# Substitutions in a nanobody against a HalOD1 domain

The target is a HalOD1 output domain-containing protein from Haloarculaceae.

Target sequence: MEHPKTLATSAEFVESVSPLEFDTESESFRATYHSGHDSTSLAVIAVVATALDREPQNLTPLQSVIEVDALDILMGSSTGPSNCDRISFAYHGFELTVTNEGVIKATSSRE

Starting nanobody, numbered sequentially like the target: DVQLVESGGGLVQPGGSLRLSCAASESTFSGYIMAWYRQGPGEQRELVAVILGNRNTFYADSVKGRFTISRDNAKNMVYLLMSNLRPEDTAVYYCNRLWGGPWGQGTQVTVSS

Predicted complex (target, then binder):
């Protein structure tokens, strides 16, 4: 059994997600990913896991807070069925904003 | 919910150094993103440094290269080492969770000749 090779999925998951940056003026985290290559939902999970220093599998399932298939379709293709410029939602205490240009921004969520 | 106590401020000449300390009163420290803020005379509070649980750090441009944030999770401490201090660094310095509140009393840093 090669359990470490299931981590190869994590390697795909990380390939295009940029190092996490932080803007002190807006108090927000920012990362980019290749939206035509990587799924938006996986990129969101990577950003949140990094910011919280947690394993992705230890996060609340993203599908419990948003329709992940819809998110991936809306943000993952310039030829998608939507002209949505950005989507915002709360996850793990962050207010996440994802743009159709592959930018993920995380700020304080109201709770 | 965590009570935070800042210390280590004082009067220092330009070019001098200080190390600020932040003690948390509760044991939940290690799971939080911690930050130092400052508020100068007549100014709004501004974020100066951030440290993640994985110890990655971020700095405001005005302090980059001069300030160093660090943490000791075993002791529930956050530190801010300030070097090459300038008069514009004069402020009350506050420690908090990123996006947290309420604020403590802070610790005064005064840089003057």
């Amino acid at each position: 059994m090669e359990h470490p090779k299931t981590l190869a999925t994590s390697a795909e998951f990380v390939e295009s997600v940029s190092p996490l940056e932080f803007d002190t003026e807006s108090e927000s985290f920012r990362a980019t990913y290749h939206s035509g290559h990587d799924s938006t939902s996986l990129a969101v999970i990577a950003v949140v896991a990094t910011a919280l220093d947690r394993e992705p599998q230890n996060l609340t399932p993203l599908q419990s807070v948003i329709e992940v298939d819809a998110l991936d379709i809306l943000m993952g293709s310039s030829t998608g069925p939507s002209n949505c410029d950005r989507i915002s939602f709360a996850y793990h205490g962050f207010e996440l904003t994802v743009t159709n240009e592959g930018v993920i921004k995380a700020t304080s969520s109201r709770e | 919910d965590v009570q935070l106590v800042e210390s280590g401020g004082g009067l220092v000449q330009p070019g001098g150094s200080l190390r600020l300390s932040c003690a948390a009163s509760e044991s939940t420290f290690s799971g939080y993103i911690m930050a130092w803020y400052r508020q100068g005379p007549g100014e709004q509070r501004e974020l100066v440094a951030v440290i993640l649980g994985n110890r990655n750090t971020f700095y405001a441009d005005s302090v980059k290269g001069r300030f160093t944030i660090s943490r000791d999770n075993a002791k529930n401490m956050v530190y801010l080492l300030m070097s090459n201090l300038r008069p514009e660094d004069t402020a009350v310095y506050y420690c908090n969770r990123l996006w947290g509140g309420p604020w403590g009393q802070g610790t005064q840093v005064t840089v003057s000749s």

All structures and binding outcomes here are computed predictions, with no measurements behind them.

## I33F + F58P + L98I

The starting nanobody is our parent sequence until a mutant improves on it. Its I33 (CDR1) touches target F29, its F58 (CDR2) lies against target L20, E21 and F22, and its L98 (CDR3) meets target F22 and F29.

I33F + F58P + L98I leaves the predicted hold on the target far looser, and no reliable binding position emerges. Losing the ring at 58 or crowding the target's phenylalanines could be responsible.

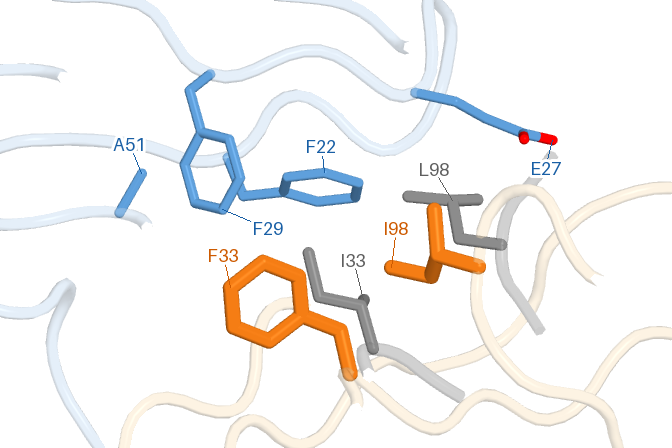
I33F and L98I near target F22 and F29, with old side chains gray, new ones orange and target residues blue. In every panel, a dashed line is a polar contact in that particular model; the text follows the consensus of the predictions, so the two can differ.

## N54R + L98I

Binder N54, in CDR2, rests against target D53, while binder L98 contacts both phenylalanines. N54R + L98I seems strongly unfavorable to predicted binding. Arginine might be expected to pair with aspartate, but the complex is too uncertain to support such a contact.

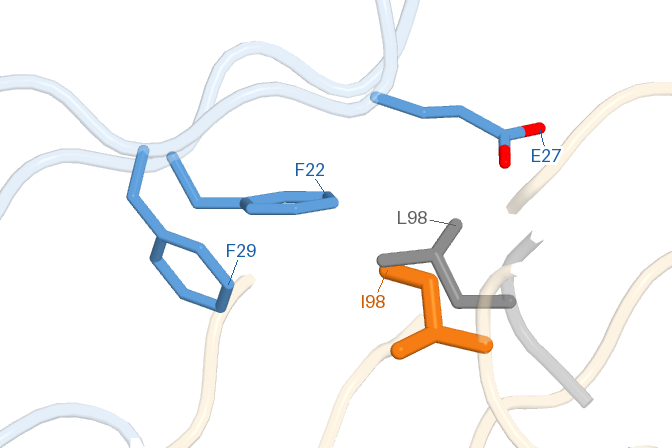
L98I beside target F22, E27 and F29.

## F58Y + L98K + W99E

Binder F58 and L98 share target F22. Binder W99, in CDR3, hydrogen-bonds to the backbone of target E27 and lies against E27, F29, F94, T107 and S108.

Under F58Y + L98K + W99E, predicted affinity moves sharply downward, with no dependable interface. Burying charges against aromatic residues is a plausible cost, since charged groups must give up their surrounding water.

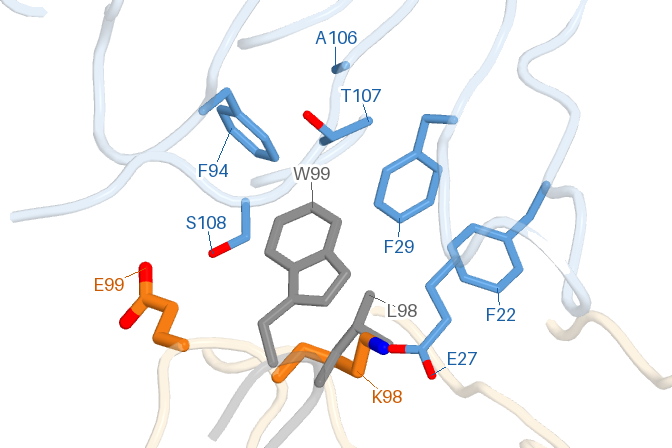
W99E and L98K laid onto the parent complex, near target F22, E27, F29 and F94.

## I33V + V50T

Binder I33 touches target F29, and binder V50, in CDR2, touches target F22. If you make I33V + V50T, predicted binding goes far down, and the nanobody's placement becomes uncertain. One substitution removes a methyl group and the other swaps a methyl for a hydroxyl, so even small losses of nonpolar surface may matter here.

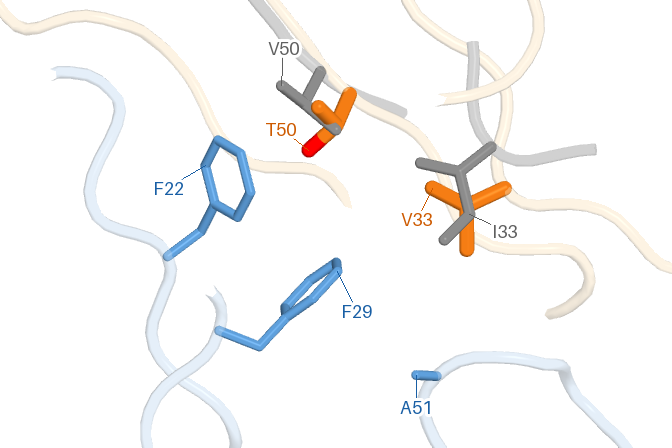
I33V and V50T near target F22, F29 and A51.

## L52Y + W99R

Binder L52, in CDR2, contacts target F29, which is also part of the broad patch under binder W99. In this binder, L52Y + W99R greatly reduces predicted binding. The new contacts cannot be trusted, but tyrosine may be too bulky, and arginine probably replaces a wide aromatic face poorly.

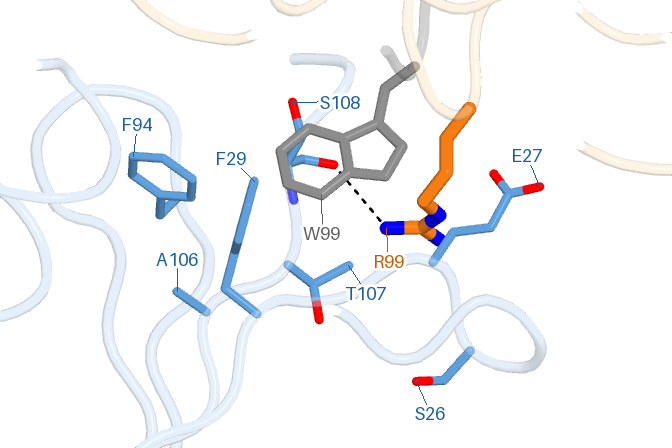
W99R among target E27, F29, F94, T107 and S108.

## F58Y + L98K

Binder F58 covers target L20 through F22, and binder L98 touches target F22 and F29. F58Y + L98K is a large loss for predicted binding, again without a settled complex. Keeping W99 therefore does not rescue this pair, and the lysine charge remains a likely problem.

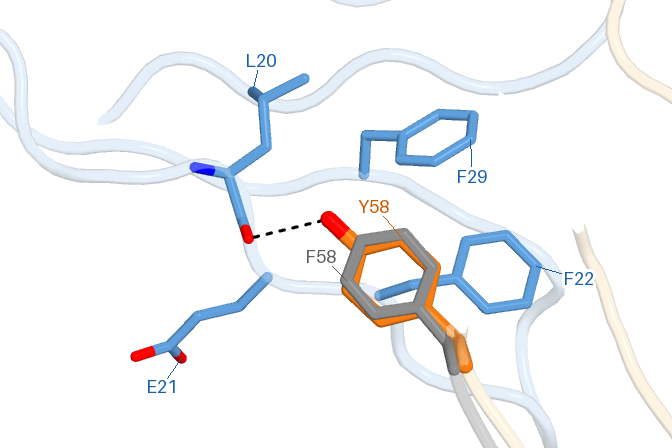
F58Y beside target L20, E21, F22 and F29.

## L52K + Y59F

Binder L52 leans on target F29, whereas binder Y59, in CDR2, only grazes target T24. L52K + Y59F leaves the modelled grip far looser than that of the parent sequence. No clear binding position remains, perhaps because a charge replaces a hydrophobic partner of target F29.

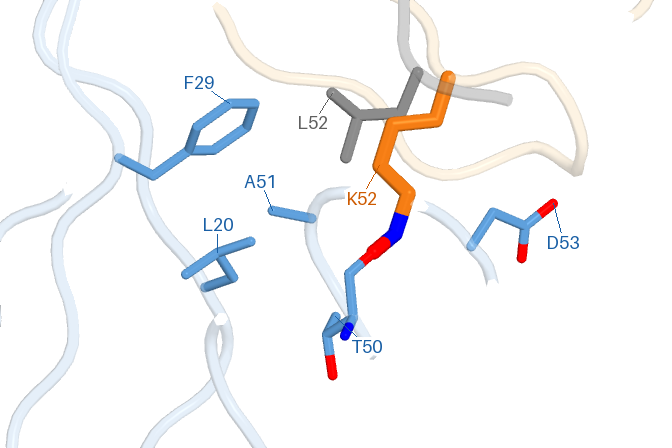
L52K near target F29, A51 and D53.

## Y59F + L98I

Binder Y59 brushes target T24, and binder L98 reaches target F22 and F29. Y59F + L98I appears unfavorable to predicted binding, though less severely than the earlier mutants.

Binder F59 still brushes T24, but I98 keeps only target F22. Isoleucine branches closer to the backbone than leucine, which may prevent it from spanning both rings. Because this complex holds together, the other substitutions in the earlier L98I and Y59F mutants probably contributed to their larger losses.

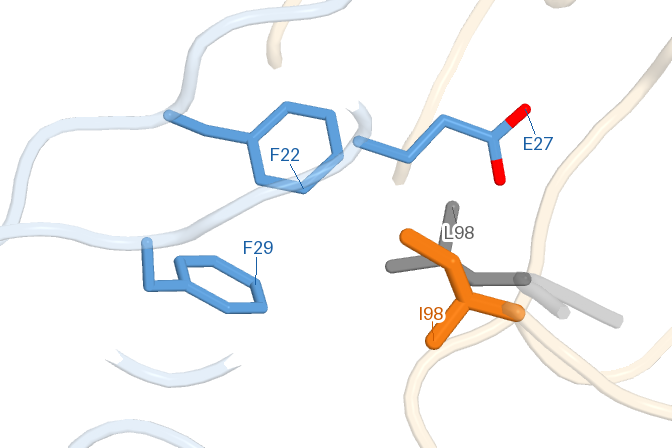
L98I with target F22, E27 and F29.

## N54H + F58S

Binder N54 touches target D53, and binder F58 lies along target L20, E21 and F22. Under N54H + F58S, computed affinity moves steeply downward. The interface is left undefined. Serine is probably too small to replace the ring, although histidine may also contribute.

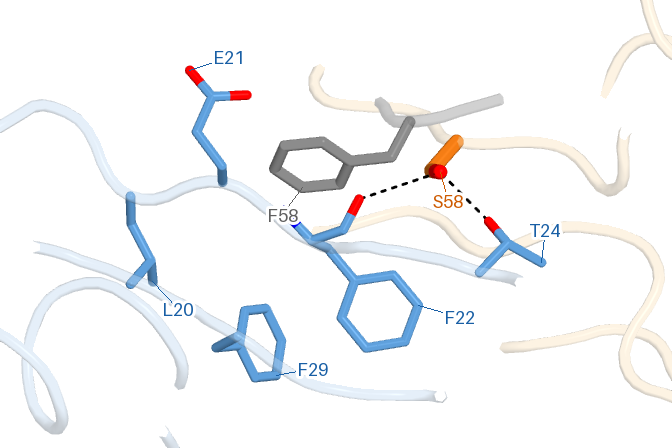
F58S near target L20, E21 and F22.

## G53P + F58Y

Binder G53, in CDR2, hardly reaches target D53, while binder F58 covers target L20 through F22. If you make G53P + F58Y, predicted binding goes up, and this mutant becomes the parent sequence.

Binder P53 now sits against target L52 and D53. Binder Y58 keeps the ring's contacts, adds target F29 and hydrogen-bonds to the backbone of target L20. Proline may also stiffen the loop, so either substitution could supply the gain. The result further implicates lysine in F58Y + L98K.

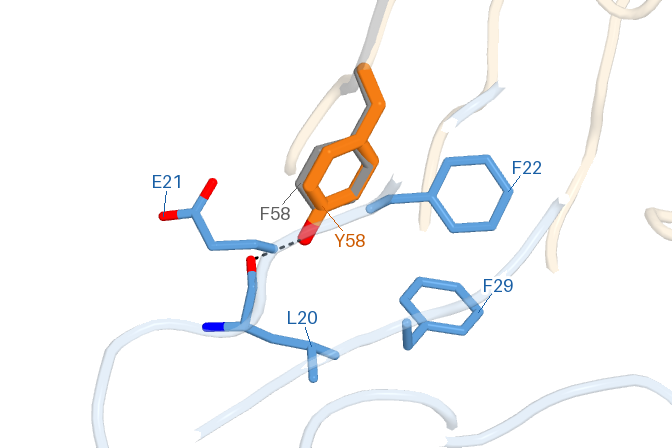
F58Y with target L20, E21, F22 and F29.

## P53F + N54R + Y58L

Binder P53 and N54 both touch target D53, and binder Y58 bonds to the backbone of target L20. In this binder, P53F + N54R + Y58L sharply reduces predicted binding, leaving no credible arrangement. Leucine cannot make the tyrosine's hydrogen bond, and the two larger side chains may crowd the loop.

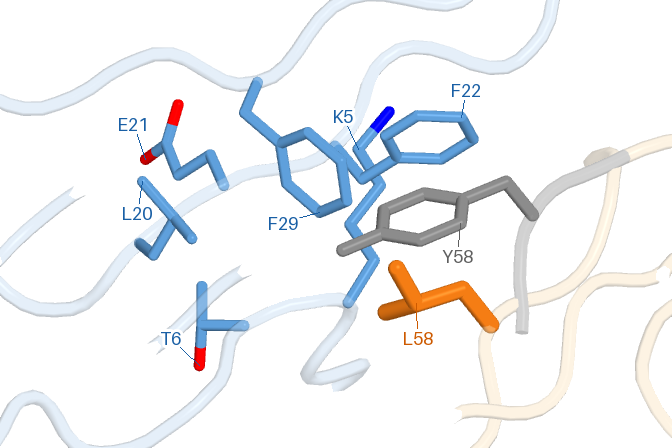
Y58L near target L20, E21, F22 and F29.

## I33P + L52A + Y58L

Binder I33, L52 and Y58 all converge on target F29. I33P + L52A + Y58L is a heavy loss for predicted binding. The docking is unresolved, but shrinking these side chains plausibly dismantles the hydrophobic enclosure around that ring, and proline may distort the backbone.

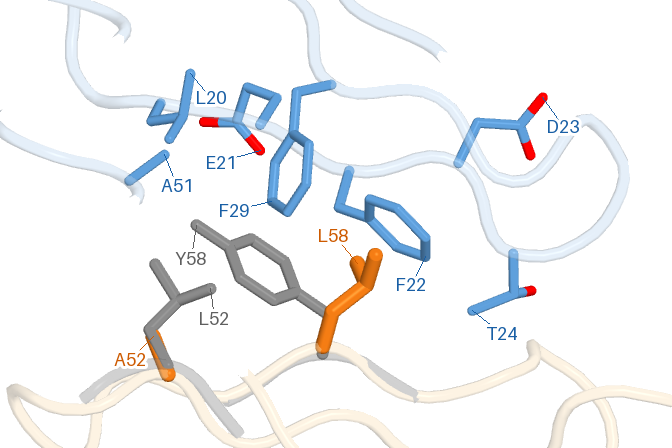
Y58L and L52A laid onto the parent complex, near target L20, F22 and F29.

## P53L + Y58H

Binder P53 meets target L52 and D53, while binder Y58 spans target L20 through F22 and reaches F29. P53L + Y58H leaves the expected hold much looser, with no well-defined interface. Leucine lacks proline's backbone restraint, and histidine is shorter and more polar than tyrosine. Either difference could matter.

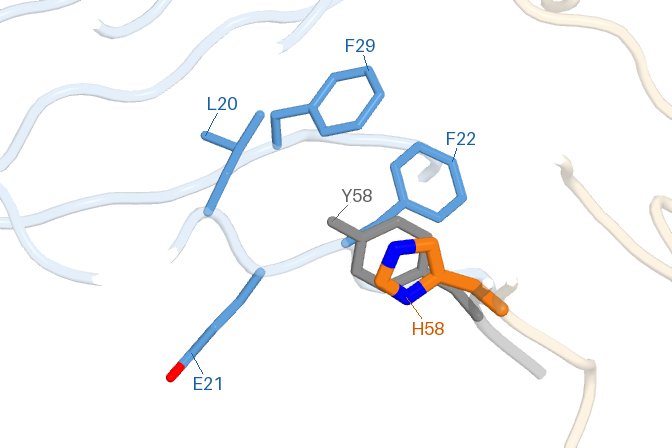
Y58H beside target L20, E21, F22 and F29.

## Y58F + W99N

Binder Y58 and W99 hydrogen-bond to target L20 and E27 respectively, and both touch target F29. Y58F + W99N seems highly unfavorable to computed binding.

The nanobody shifts. Its F58 touches only target F22, and its L52 loses target F29. Binder N99 hydrogen-bonds to target S108, and framework Y37 gains a bond to target E27. These polar contacts apparently cannot make up for the lost packing and backbone bonds.

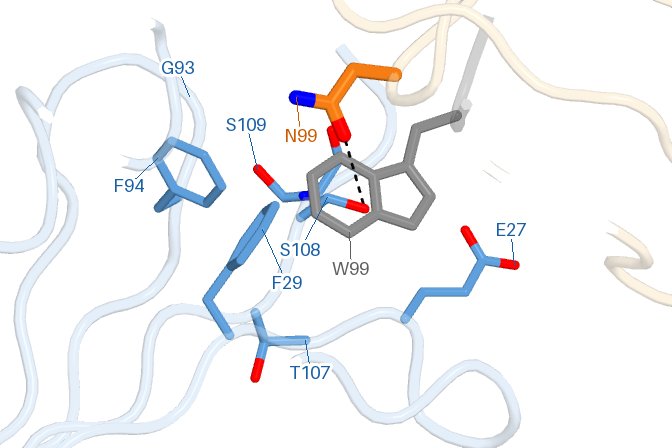
W99N among target E27, F29, F94 and S108.

## N54T + Y59G

Binder N54 contacts target D53, and binder Y59 skims target T24. Under N54T + Y59G, predicted affinity moves far downward, and the binding position is uncertain. These modest contacts do not explain so large a loss. Glycine may loosen the strand that carries binder Y58, or branched threonine may suit the loop poorly.

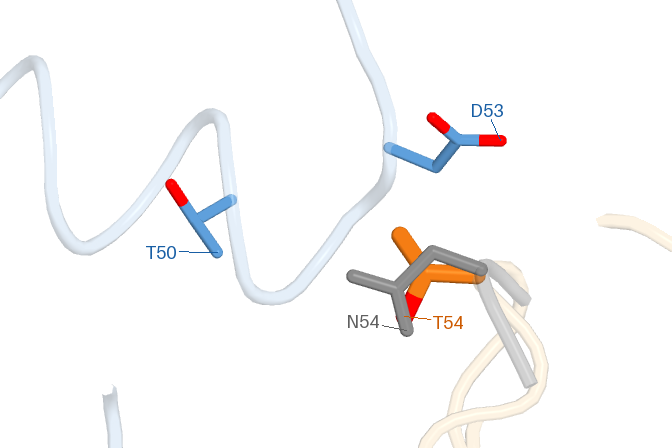
N54T near target T50 and D53.

## F29I + N54S + N56Y

The binder's own F29 (CDR1) and N56 (CDR2) have no consistent target contact, while its N54 touches target D53. If you make F29I + N54S + N56Y, predicted binding goes up, and all three enter the parent sequence.

Binder S54 still touches target D53, and neither I29 nor Y56 gains a lasting partner. The contacts do not explain the improvement, which might come from altered loop shape.

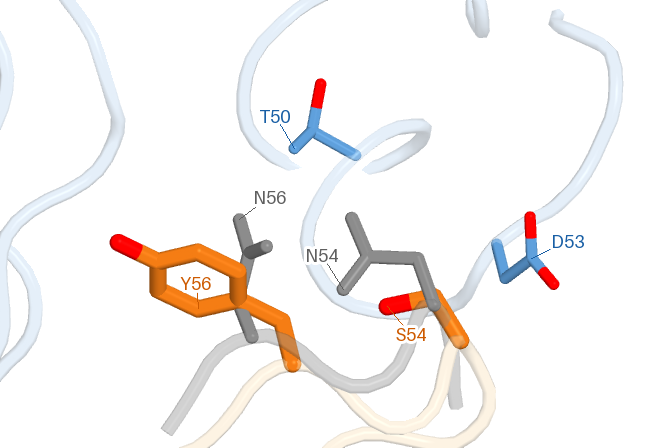
N54S and N56Y with target T50 and D53.

## T57S + R97I

Neither binder T57 (CDR2) nor R97 (CDR3) regularly touches the target. In this binder, T57S + R97I boosts predicted binding, and both are kept. The new residues also make no persistent contact. Since they adjoin binder Y58 and L98, an indirect effect on those side chains is possible.

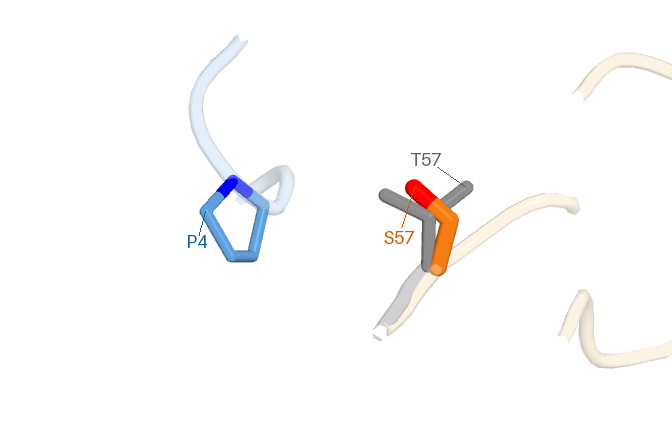
T57S with target P4, the previous binder laid onto the new complex.

## The resulting design

The best design carries F29I + G53P + N54S + N56Y + T57S + F58Y + R97I. It is predicted to bind far better than the starting nanobody, through a confidently modelled interface.

Final sequence: DVQLVESGGGLVQPGGSLRLSCAASESTISGYIMAWYRQGPGEQRELVAVILPSRYSYYADSVKGRFTISRDNAKNMVYLLMSNLRPEDTAVYYCNILWGGPWGQGTQVTVSS

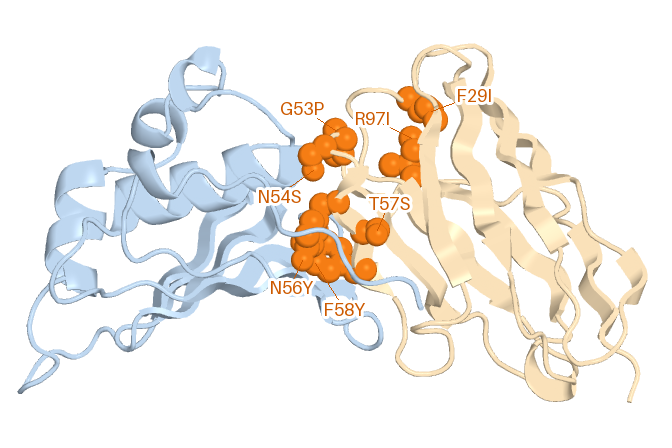
The whole final complex, with the target pale blue, the binder pale orange and substituted side chains as orange spheres.

## What this target wants from a binder

The predictions favor a closely fitted hydrophobic surface around target F22 and F29. Binder I33 and L52 meet target F29, binder L47 and V50 meet target F22, and binder L98 reaches both. Binder Y58 and W99 each combine broad aromatic packing with a hydrogen bond to the target backbone, at L20 and E27 respectively.

At the edge, the favored design places compact P53 and S54 against target L52 and D53. Framework Y37 bonds to target E27 and framework A60 touches target T24, although these, like L47, are never varied. Positions without direct contacts also feature in predicted gains and deserve exploration.

The predictions argue against charges at binder 52, 98 and 99, against smaller replacements for the aromatics at 58 and 99, and against trimming or reshaping the hydrophobic side chains, even conservatively. Every mutant combines substitutions, so each of these single-position preferences remains an inference.